Engineer: What surface does this nanobody cover on the flavin prenyltransferase UbiX from Gemmatimonadota?

The target sequence: MRPSSAPTGLSVLSCFWVPSWIACYDASAQCAVRGCFGAAQALGATEATAHRAPRTPTPSARPSAPLSDAESEGALNRLPVILAITGASGAPYGVRLLEVLALHQVPTWLMISPHGWRLLAEECGITDDRGLKQATGGDWTSVRVFDDKDRGAEPASGSAKTAGMVICPCSMGTVAAIAHGTSRSLIERAADVVLKERRRLVLVPRETPLSLVHLRNLTLATEAGAVVLPAAPGFYHKPQQVRDLVDFVVQRVVDHLGLDIALVKRWEGNS

The starting binder: QVQLVESGGGLVQPGRSLRLSCAASGYDISGSTLAWYRQAPGKQRELVASISRKGSTDYADSVKGRFTISRDNGKNTVYLQMNSLKPEDTAVYYCNVLVRNYWGQGTQVTVSS

Backbone model:
């Protein structure tokens, strides 16, 4: 009997979160958590008598038609988002987020911790940049890769402008380092820079159960200005497959990064 | 239950060809990136070839031009055509569904004179 890092049959048991139970739930077309922003709140202009039907359109799933040259130059000047993948269970969230960013040509600074690579291998079968690139659509023209050990790289500088950072998944050790400012790696240094420059920092922890120390560190990170966005997908949109659960969390991350990308139909109410 | 079953391995002489197959059951591969890995004795497992859901392929430098990955979604199967085999291609070959991380049990390929 061969136990291995290539567990067939045997590791299938670890993947039982999938499909059969989800397939039973598609009773209606209603889905998606209400998008936090682009949506309903601003529906001031209405067709009076209709009692204010929401007029703010659901943000599009996607990038509009190809931009003009001036808009393309603006897009080329768009600030990068830092994406870090660390050693918490939930590597598929990080892979899917990277895929979404790459497909939409969002400038992305990618960094993966040593334990992040371990989880990519263990959970996703992804052992190097080539496999990751293929699993994320095969086009990394908008992606720059940084070595987590290179603390002197561009993301470590306050003068390097970014649109923000997300750590997905985020280990509780990384949360602790950020909460206490230890700054031992490029990921931790980049997060420190993002916080001191008052840019968006989204942390996607996955840890269960949580110890008191974990809860205190999450509190400290929140007080420091990070958004703590746990990898805790909802089920009210009646997911049909594992990807739907992943997209629930990734959509929230994208929203908190200020990106106009729709992966999940937004909830607009029962009317 | 998801199963991946590799077949087509064996003992062959240098310069010959083999075709590996990996048949999936309990999981529809059509939406996934599929990969072949290999592990030679005493070495770490390495990525040999991959194919995206849209058919885009990638190969390790050591096998470019000699190996071809393909998929048949209708048969729920991924293939590795291995031509011009060399002794250094001797390994256990595994198929994998990336991200979902399903693995086959492996099939032995031995290239020796």
């Amino acid at each position: 009997m061969r136990p291995s890092s290539a567990p067939t049959g045997l590791s299938v048991l670890s993947c039982f979160w999938v499909p059969s139970w989800i397939a039973c739930y598609d009773a209606s077309a209603q889905c998606a958590v209400r998008g936090c922003f682009g949506a309903a709140q601003a529906l001031g202009a209405t067709e009076a008598t209709a009692h204010r039907a929401p007029r703010t359109p659901t943000p599009s799933a996607r990038p509009s038609a190809p931009l003009s040259d001036a808009e393309s130059e603006g897009a080329l000047n768009r600030l990068p988002v830092i994406l870090a993948i660390t050693g918490a269970s939930g590597a598929p969230y990080g892979v899917r987020l990277l895929e979404v960013l790459a497909l939409h040509q969002v400038p992305t600074w990618l960094m993966i911790s040593p334990h992040g690579w371990r989880l990519l291998a263990e959970e996703c079968g992804i052992t190097d940049d080539r496999g990751l690139k293929q699993a994320t659509g095969g086009d990394w023209t908008s992606v720059r890769v940084f070595d987590d050990k290179d603390r002197g790289a561009e993301p470590a500088s306050g003068s390097a402008k970014t649109a923000g950072m997300v750590i997905c998944p985020c280990s509780m050790g990384t949360v602790a380092a950020i909460a206490h400012g230890t700054s031992r790696s490029l990921i931790e240094r980049a997060a420190d820079v993002v916080l001191k420059e008052r840019r968006r920092l989204v942390l996607v922890p996955r840890e269960t159960p949580l110890s008191l120390v974990h809860l205190r560190n999450l509190t400290l990170a929140t007080e420091a200005g990070a958004v703590v966005l746990p990898a805790a997908p909802g089920f009210y949109h009646k997911p049909q497959q594992v990807r739907d659960l992943v997209d629930f969390v990734v959509q929230r991350v994208v929203d908190h990064l200020g990106l106009d990308i729709a992966l999940v139909k937004r909830w607009e109410g029962n009317s | 239950q998801v199963q991946l079953v590799e077949s087509g391995g064996g003992l062959v002489q240098p310069g010959r060809s083999l075709r590996l197959s990996c048949a999936a059951s309990g999981y529809d591969i059509s939406g996934s990136t599929l990969a072949w890995y290999r592990q030679a004795p005493g070495k770490q497992r390495e990525l040999v070839a991959s194919i995206s859901r849209k058919g885009s392929t990638d190969y390790a430098d050591s096998v470019k031009g000699r190996f071809t990955i393909s998929r048949d979604n209708g048969k729920n199967t991924v293939y590795l055509q291995m031509n011009s085999l060399k002794p250094e291609d001797t390994a256990v070959y595994y198929c994998n569904v990336l991200v979902r991380n399903y693995w086959g049990q492996g099939t032995q390929v031995t290239v020796s004179s």

Analyst: A patch of helices and loops, centred on the target's Glu122 to Ala135 and extending to Pro92 and Glu99. All three CDRs and some framework residues meet it. Numbering is sequential along each chain, with no antibody scheme. Every structure and outcome here is computed, not measured.

Engineer: The binder's Asp58, in CDR2, forms a salt bridge with the target's Arg130 and lies against Gln134. Any binding benefit from glutamate in place of Asp58?

Analyst: None; it's a predicted liability. The pose shifts, and glutamate pairs with the target's Lys133 instead. The target's Arg130 picks up the binder's Asp61, but loses its hydrogen bond to the binder's Leu47 backbone and has the binder's like-charged Lys64 nearby. The extra methylene probably puts the acid out of register.

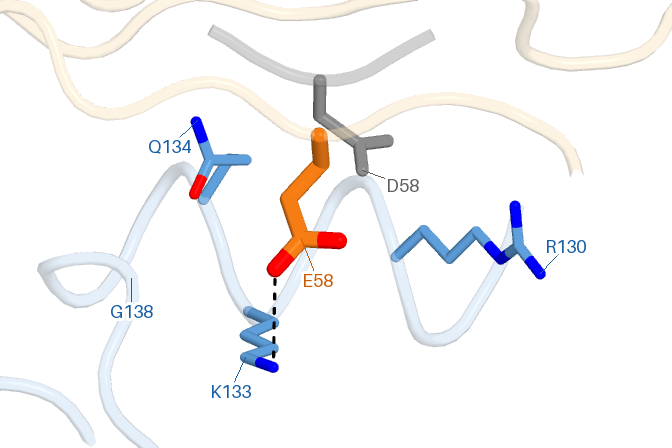
Glutamate in place of Asp58 near the target's Arg130, Lys133 and Gln134, with the old side chain gray, the new one orange and target residues blue. In every panel, a dashed line is a polar contact in that particular model; a bond that most other predictions lack is treated as absent in the text.

Engineer: The binder's Val97, in CDR3, only grazes the target's Cys124. Estimate whether isoleucine in place of Val97 improves, impairs or maintains binding.

Analyst: Likely impairs, by prediction. Isoleucine makes the same faint contact, while the binder's Leu47 loses its bond to the target's Arg130 and the binder's Lys64 approaches that arginine. The added bulk may act indirectly.

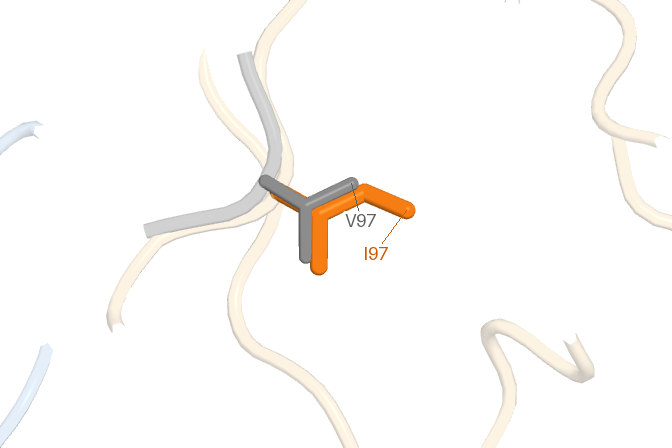
Isoleucine in place of Val97, with no target residue close enough to draw.

Engineer: The binder's Val99, also in CDR3, rests on the target's Pro92 and hydrogen-bonds backbone to backbone with Cys124. Which way does affinity move with isoleucine in place of Val99?

Analyst: Downward, as modelled. The backbone bond survives, but the side chain trades the target's Pro92 for Val95 and Ala135. The larger group may fit less comfortably.

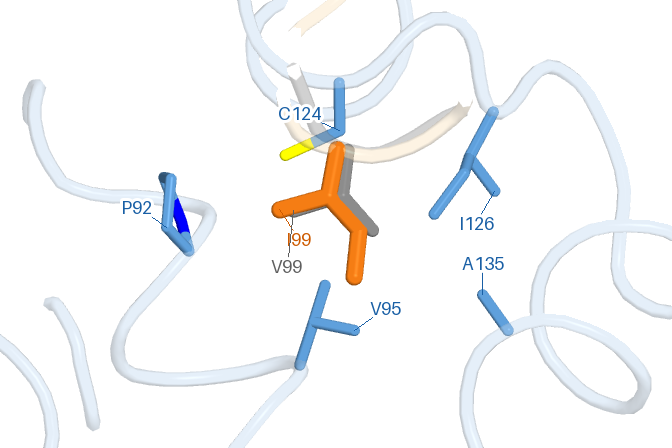
Isoleucine in place of Val99 among the target's Pro92, Val95, Cys124 and Ala135.

Engineer: True or false: leucine in place of Val99, at that same Pro92 and Cys124 site on the target, would cost some binding.

Analyst: True, with a large predicted loss. The variant has no reliable pose, so its contacts can't be read. Leucine branches farther from the backbone than valine, which may suit this spot poorly.

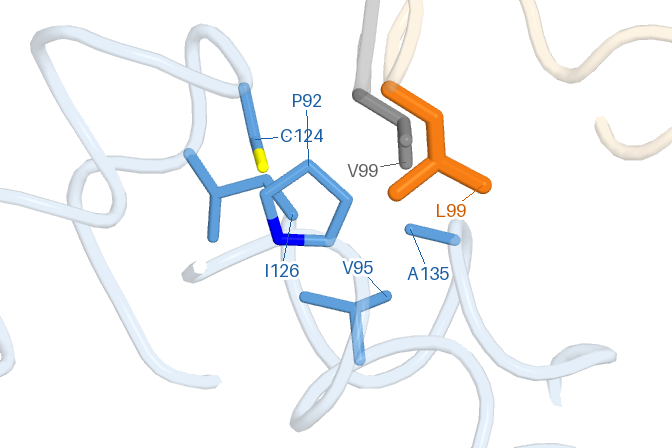
Leucine in place of Val99 among the target's Pro92, Val95, Cys124 and Ala135.

Engineer: The binder's Ile51, in CDR2, just brushes the target's Gln134. Any benefit from proline in place of Ile51?

Analyst: None; it's a severe predicted liability, with no dependable placement on the target. Proline lacks a backbone NH and restricts the chain, so it plausibly distorts the strand carrying the binder's Ser50, which hydrogen-bonds to the target's Gln134.

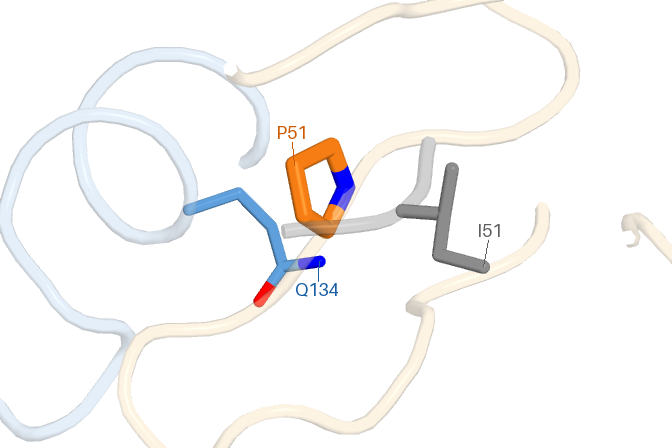
Proline in place of Ile51 near the target's Gln134, with the variant laid onto the earlier pose.

Engineer: The binder's Arg53, in CDR2, makes a salt bridge with the target's Glu99. What's your estimate for lysine in place of Arg53?

Analyst: It likely improves predicted binding, and this variant becomes the running best. Lysine keeps the salt bridge in a shifted pose, although it sits near the target's positively charged Arg243. Its slimmer tip may settle more easily, but the contacts alone don't explain the gain.

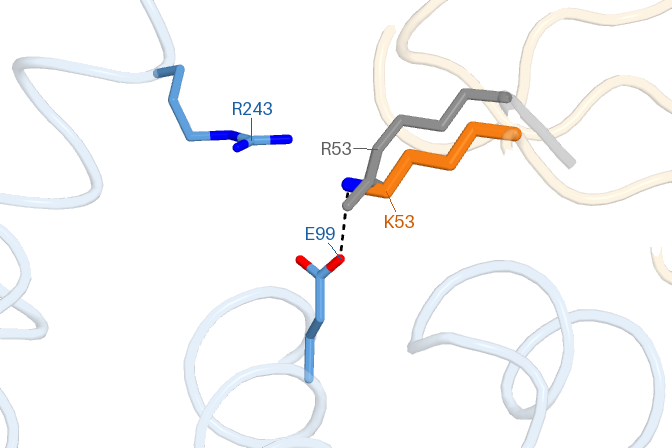
Lysine in place of Arg53 near the target's Glu99 and Arg243.

Engineer: With Lys53 carried forward, the binder's Val99 has just its backbone bond to the target's Cys124. Where does affinity go now with leucine in place of Val99?

Analyst: Sharply downward in the prediction. Leucine keeps that bond and presses against the target's Val95, Cys124 and Ala135. However, the binder's Lys53 loses the target's Glu99, and the binder's Leu98 leaves the target's Ile126. Making room for leucine seems to disturb contacts elsewhere.

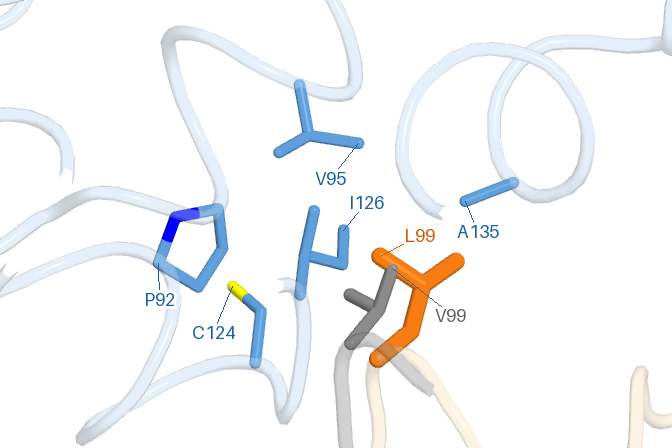
Leucine in place of Val99 in the Lys53 design, near the target's Val95, Cys124, Ile126 and Ala135.

Engineer: True or false: isoleucine in place of Val99, starting from that same backbone contact, would cost the running best some binding.

Analyst: True, binding is predicted to fall. Isoleucine holds the backbone bond and reaches the target's Val95 and Ala135, but the binder's Leu98 comes off Ala135. Both larger residues fare worse in both backgrounds, suggesting limited room.

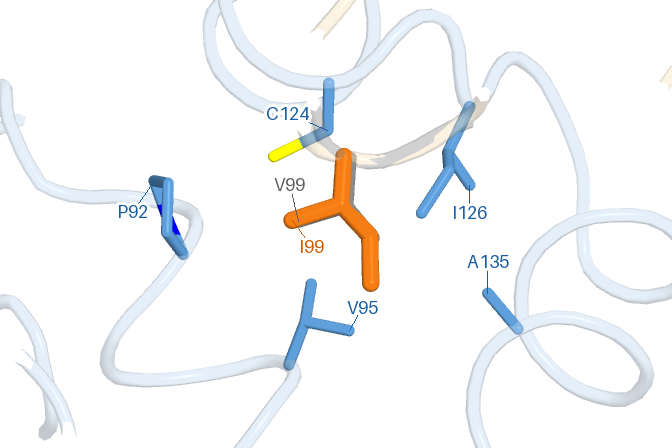
Isoleucine in place of Val99 in the Lys53 design, near the target's Val95, Cys124 and Ala135.

Engineer: The binder's Thr33, in CDR1, hydrogen-bonds to the backbone of the target's Gln134 and nestles against Gln134 and Ala135. Any benefit from histidine in place of Thr33?

Analyst: None; the predicted penalty is heavy, and the pose becomes uncertain. A ring is probably too bulky where a small hydroxyl reaches the target's backbone.

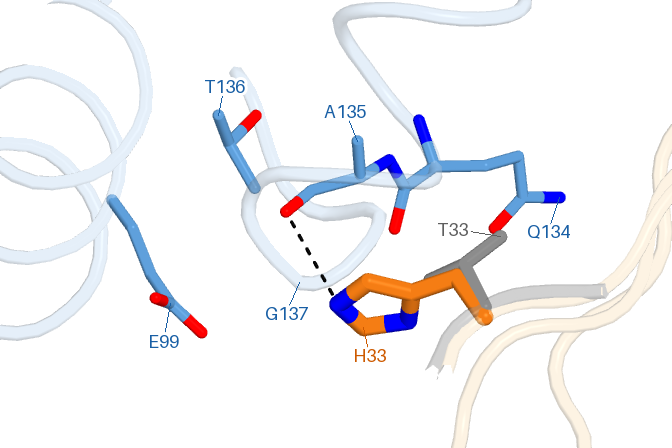
Histidine in place of Thr33 near the target's Glu99, Gln134 and Ala135.

Engineer: In the running best, the binder's Asp58 lies against the target's Arg130 and Gln134, salt-bridged to the arginine. Estimate the effect of glutamate in place of Asp58 here.

Analyst: It likely impairs binding, by a wide computed margin. The pose shifts and the salt bridge disappears, leaving glutamate against the target's Gln134. The binder's Ser56 gains a hydrogen bond to that glutamine, but its Leu47, Ser50 and Leu98 all lose packing. Keeping the charge apparently isn't enough when the reach changes.

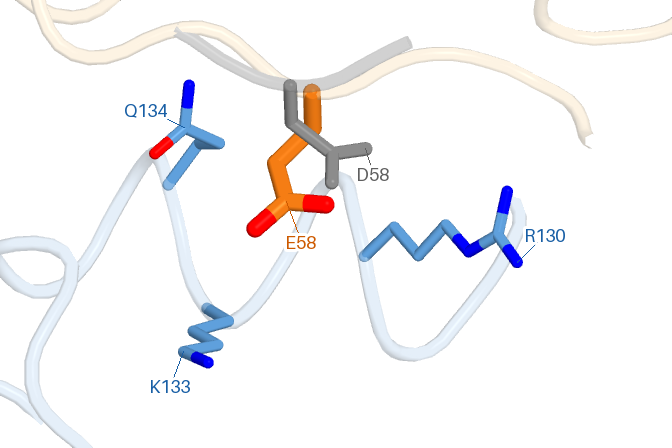
Glutamate in place of Asp58 in the Lys53 design, near the target's Arg130, Lys133 and Gln134.

Engineer: The binder's Leu98, in CDR3, covers the target's Gly125, Ile126, Gly131 and Ala135. Which direction does affinity take with threonine in place of Leu98?

Analyst: Steeply downward, as computed, and no trustworthy pose emerges. Glycine and alanine leave space for a partner's hydrophobic side chain, and threonine is probably too short and polar to fill it.

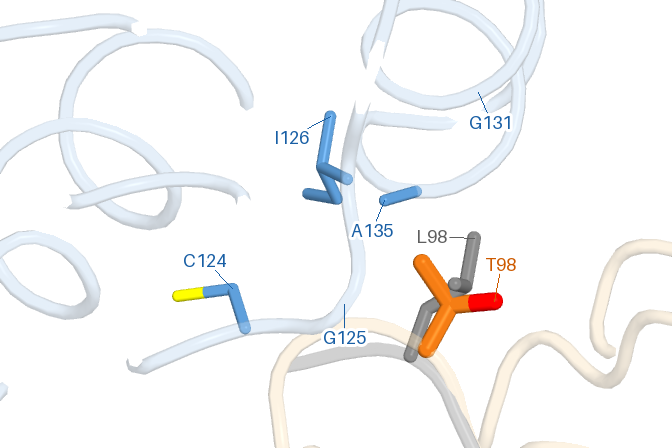
Threonine in place of Leu98, laid onto the earlier pose near the target's Gly125, Ile126, Gly131 and Ala135.

Engineer: True or false: tryptophan in place of Asp58, the binder residue touching the target's Arg130 and Gln134, would cost some binding.

Analyst: True; the predicted loss is large, and the binder finds no convincing position. Tryptophan can stack on arginine, but here it removes the charge and adds bulk. Together with the glutamate variants, this suggests a need for a short acid.

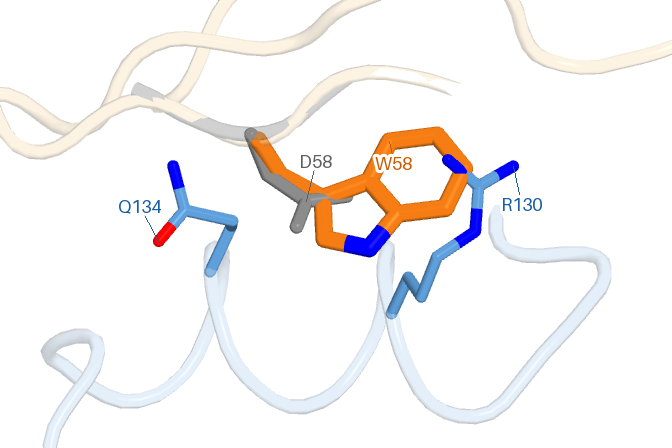
Tryptophan in place of Asp58, laid onto the earlier pose near the target's Arg130 and Gln134.

Engineer: The binder's Arg100, in CDR3, leans on the target's Val242. Any benefit from glutamate in place of Arg100?

Analyst: Yes, a predicted benefit, so Glu100 joins Lys53 in the running best. Glutamate makes no lasting target contact, and the binder's Tyr59 loses its backbone hydrogen bond to the target's Arg130, so contacts don't account for the gain. Reversing the charge may ease repulsion from the target's nearby Arg243.

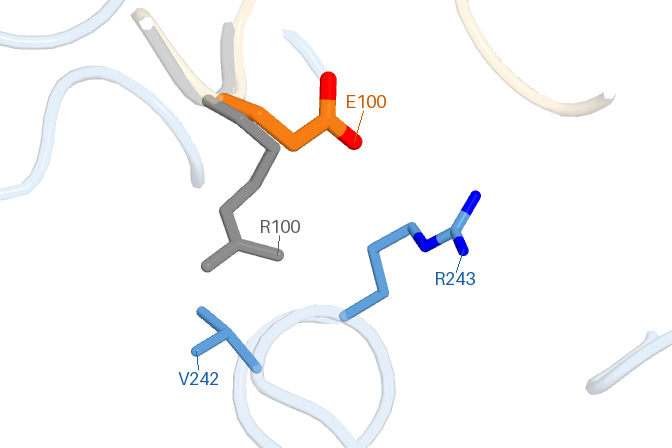
Glutamate in place of Arg100 near the target's Val242 and Arg243.

Engineer: The binder's Ser52, in CDR2, only skims the target's Gln134. Does asparagine in place of Ser52 improve, impair or maintain binding?

Analyst: Likely improves, according to the prediction, and it is carried forward. Asparagine lightly touches the target's Gln134, Gly137 and Gly138. A longer polar group may complement that glycine loop, though such faint contacts are thin evidence.

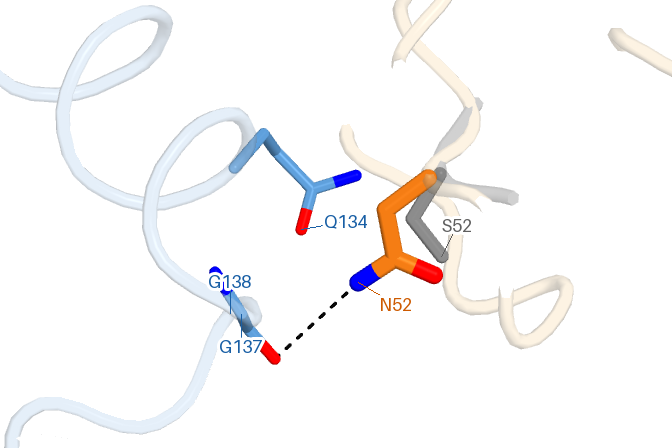
Asparagine in place of Ser52 near the target's Gln134, Gly137 and Gly138.

Engineer: The binder's Asn96, in CDR3, has glancing contact with the target's Cys124 and Gly125. Which way does affinity move with leucine in place of Asn96?

Analyst: Nowhere; predicted affinity stays about level, and the running best keeps asparagine. Leucine grazes only the target's Gly125, and the binder's Leu98 slips off the target's Ile126. Position 96 seems too peripheral for a hydrophobic group to add much.

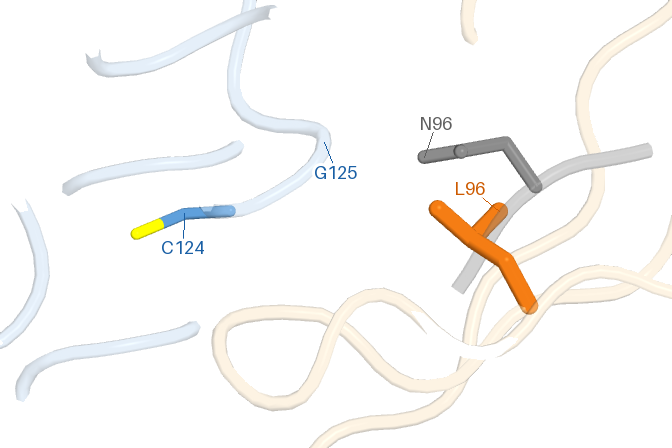
Leucine in place of Asn96 near the target's Cys124 and Gly125.

Engineer: Which design is best overall?

Analyst: The one with asparagine in place of Ser52, lysine in place of Arg53 and glutamate in place of Arg100. It is predicted to bind far better than the start, with a confidently modelled interface.

Its sequence: QVQLVESGGGLVQPGRSLRLSCAASGYDISGSTLAWYRQAPGKQRELVASINKKGSTDYADSVKGRFTISRDNGKNTVYLQMNSLKPEDTAVYYCNVLVENYWGQGTQVTVSS

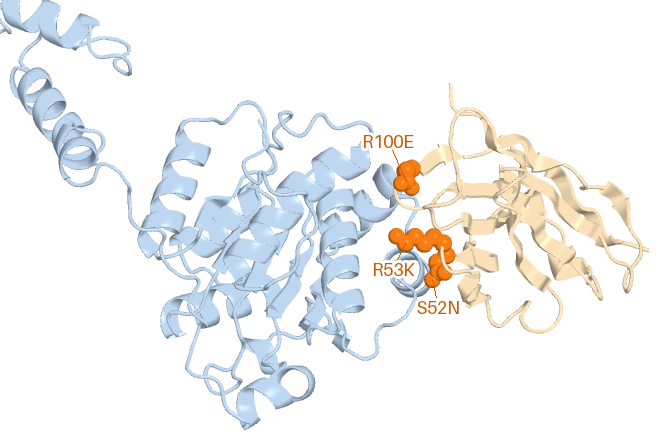
The whole final complex, with the target pale blue, the binder pale orange and the side chains that differ from the start as orange spheres.

Engineer: So what does this target want from a binder?

Analyst: The predictions favor a close fit to its exposed backbone. In CDR3, Val99 and Asn101 hydrogen-bond to the target's main chain between Glu122 and Gly125, while hydrophobic Leu98 covers the patch around the target's Ile126. The binder's small hydroxyl residues Thr33, Ser50 and Ser56 surround the target's Gln134. From the framework, Tyr37 meets the target's Gly125 and Thr127, and Leu47 meets the target's Arg130, though these framework positions are untested.

For charge, they favor a short acid at binder position 58 facing the target's Arg130, lysine at 53 facing the target's Glu99, and glutamate over arginine at 100. Asparagine is preferred to serine at 52. They disfavor larger side chains at binder positions 33, 58, 97 and 99, a small polar one at 98, and proline at 51.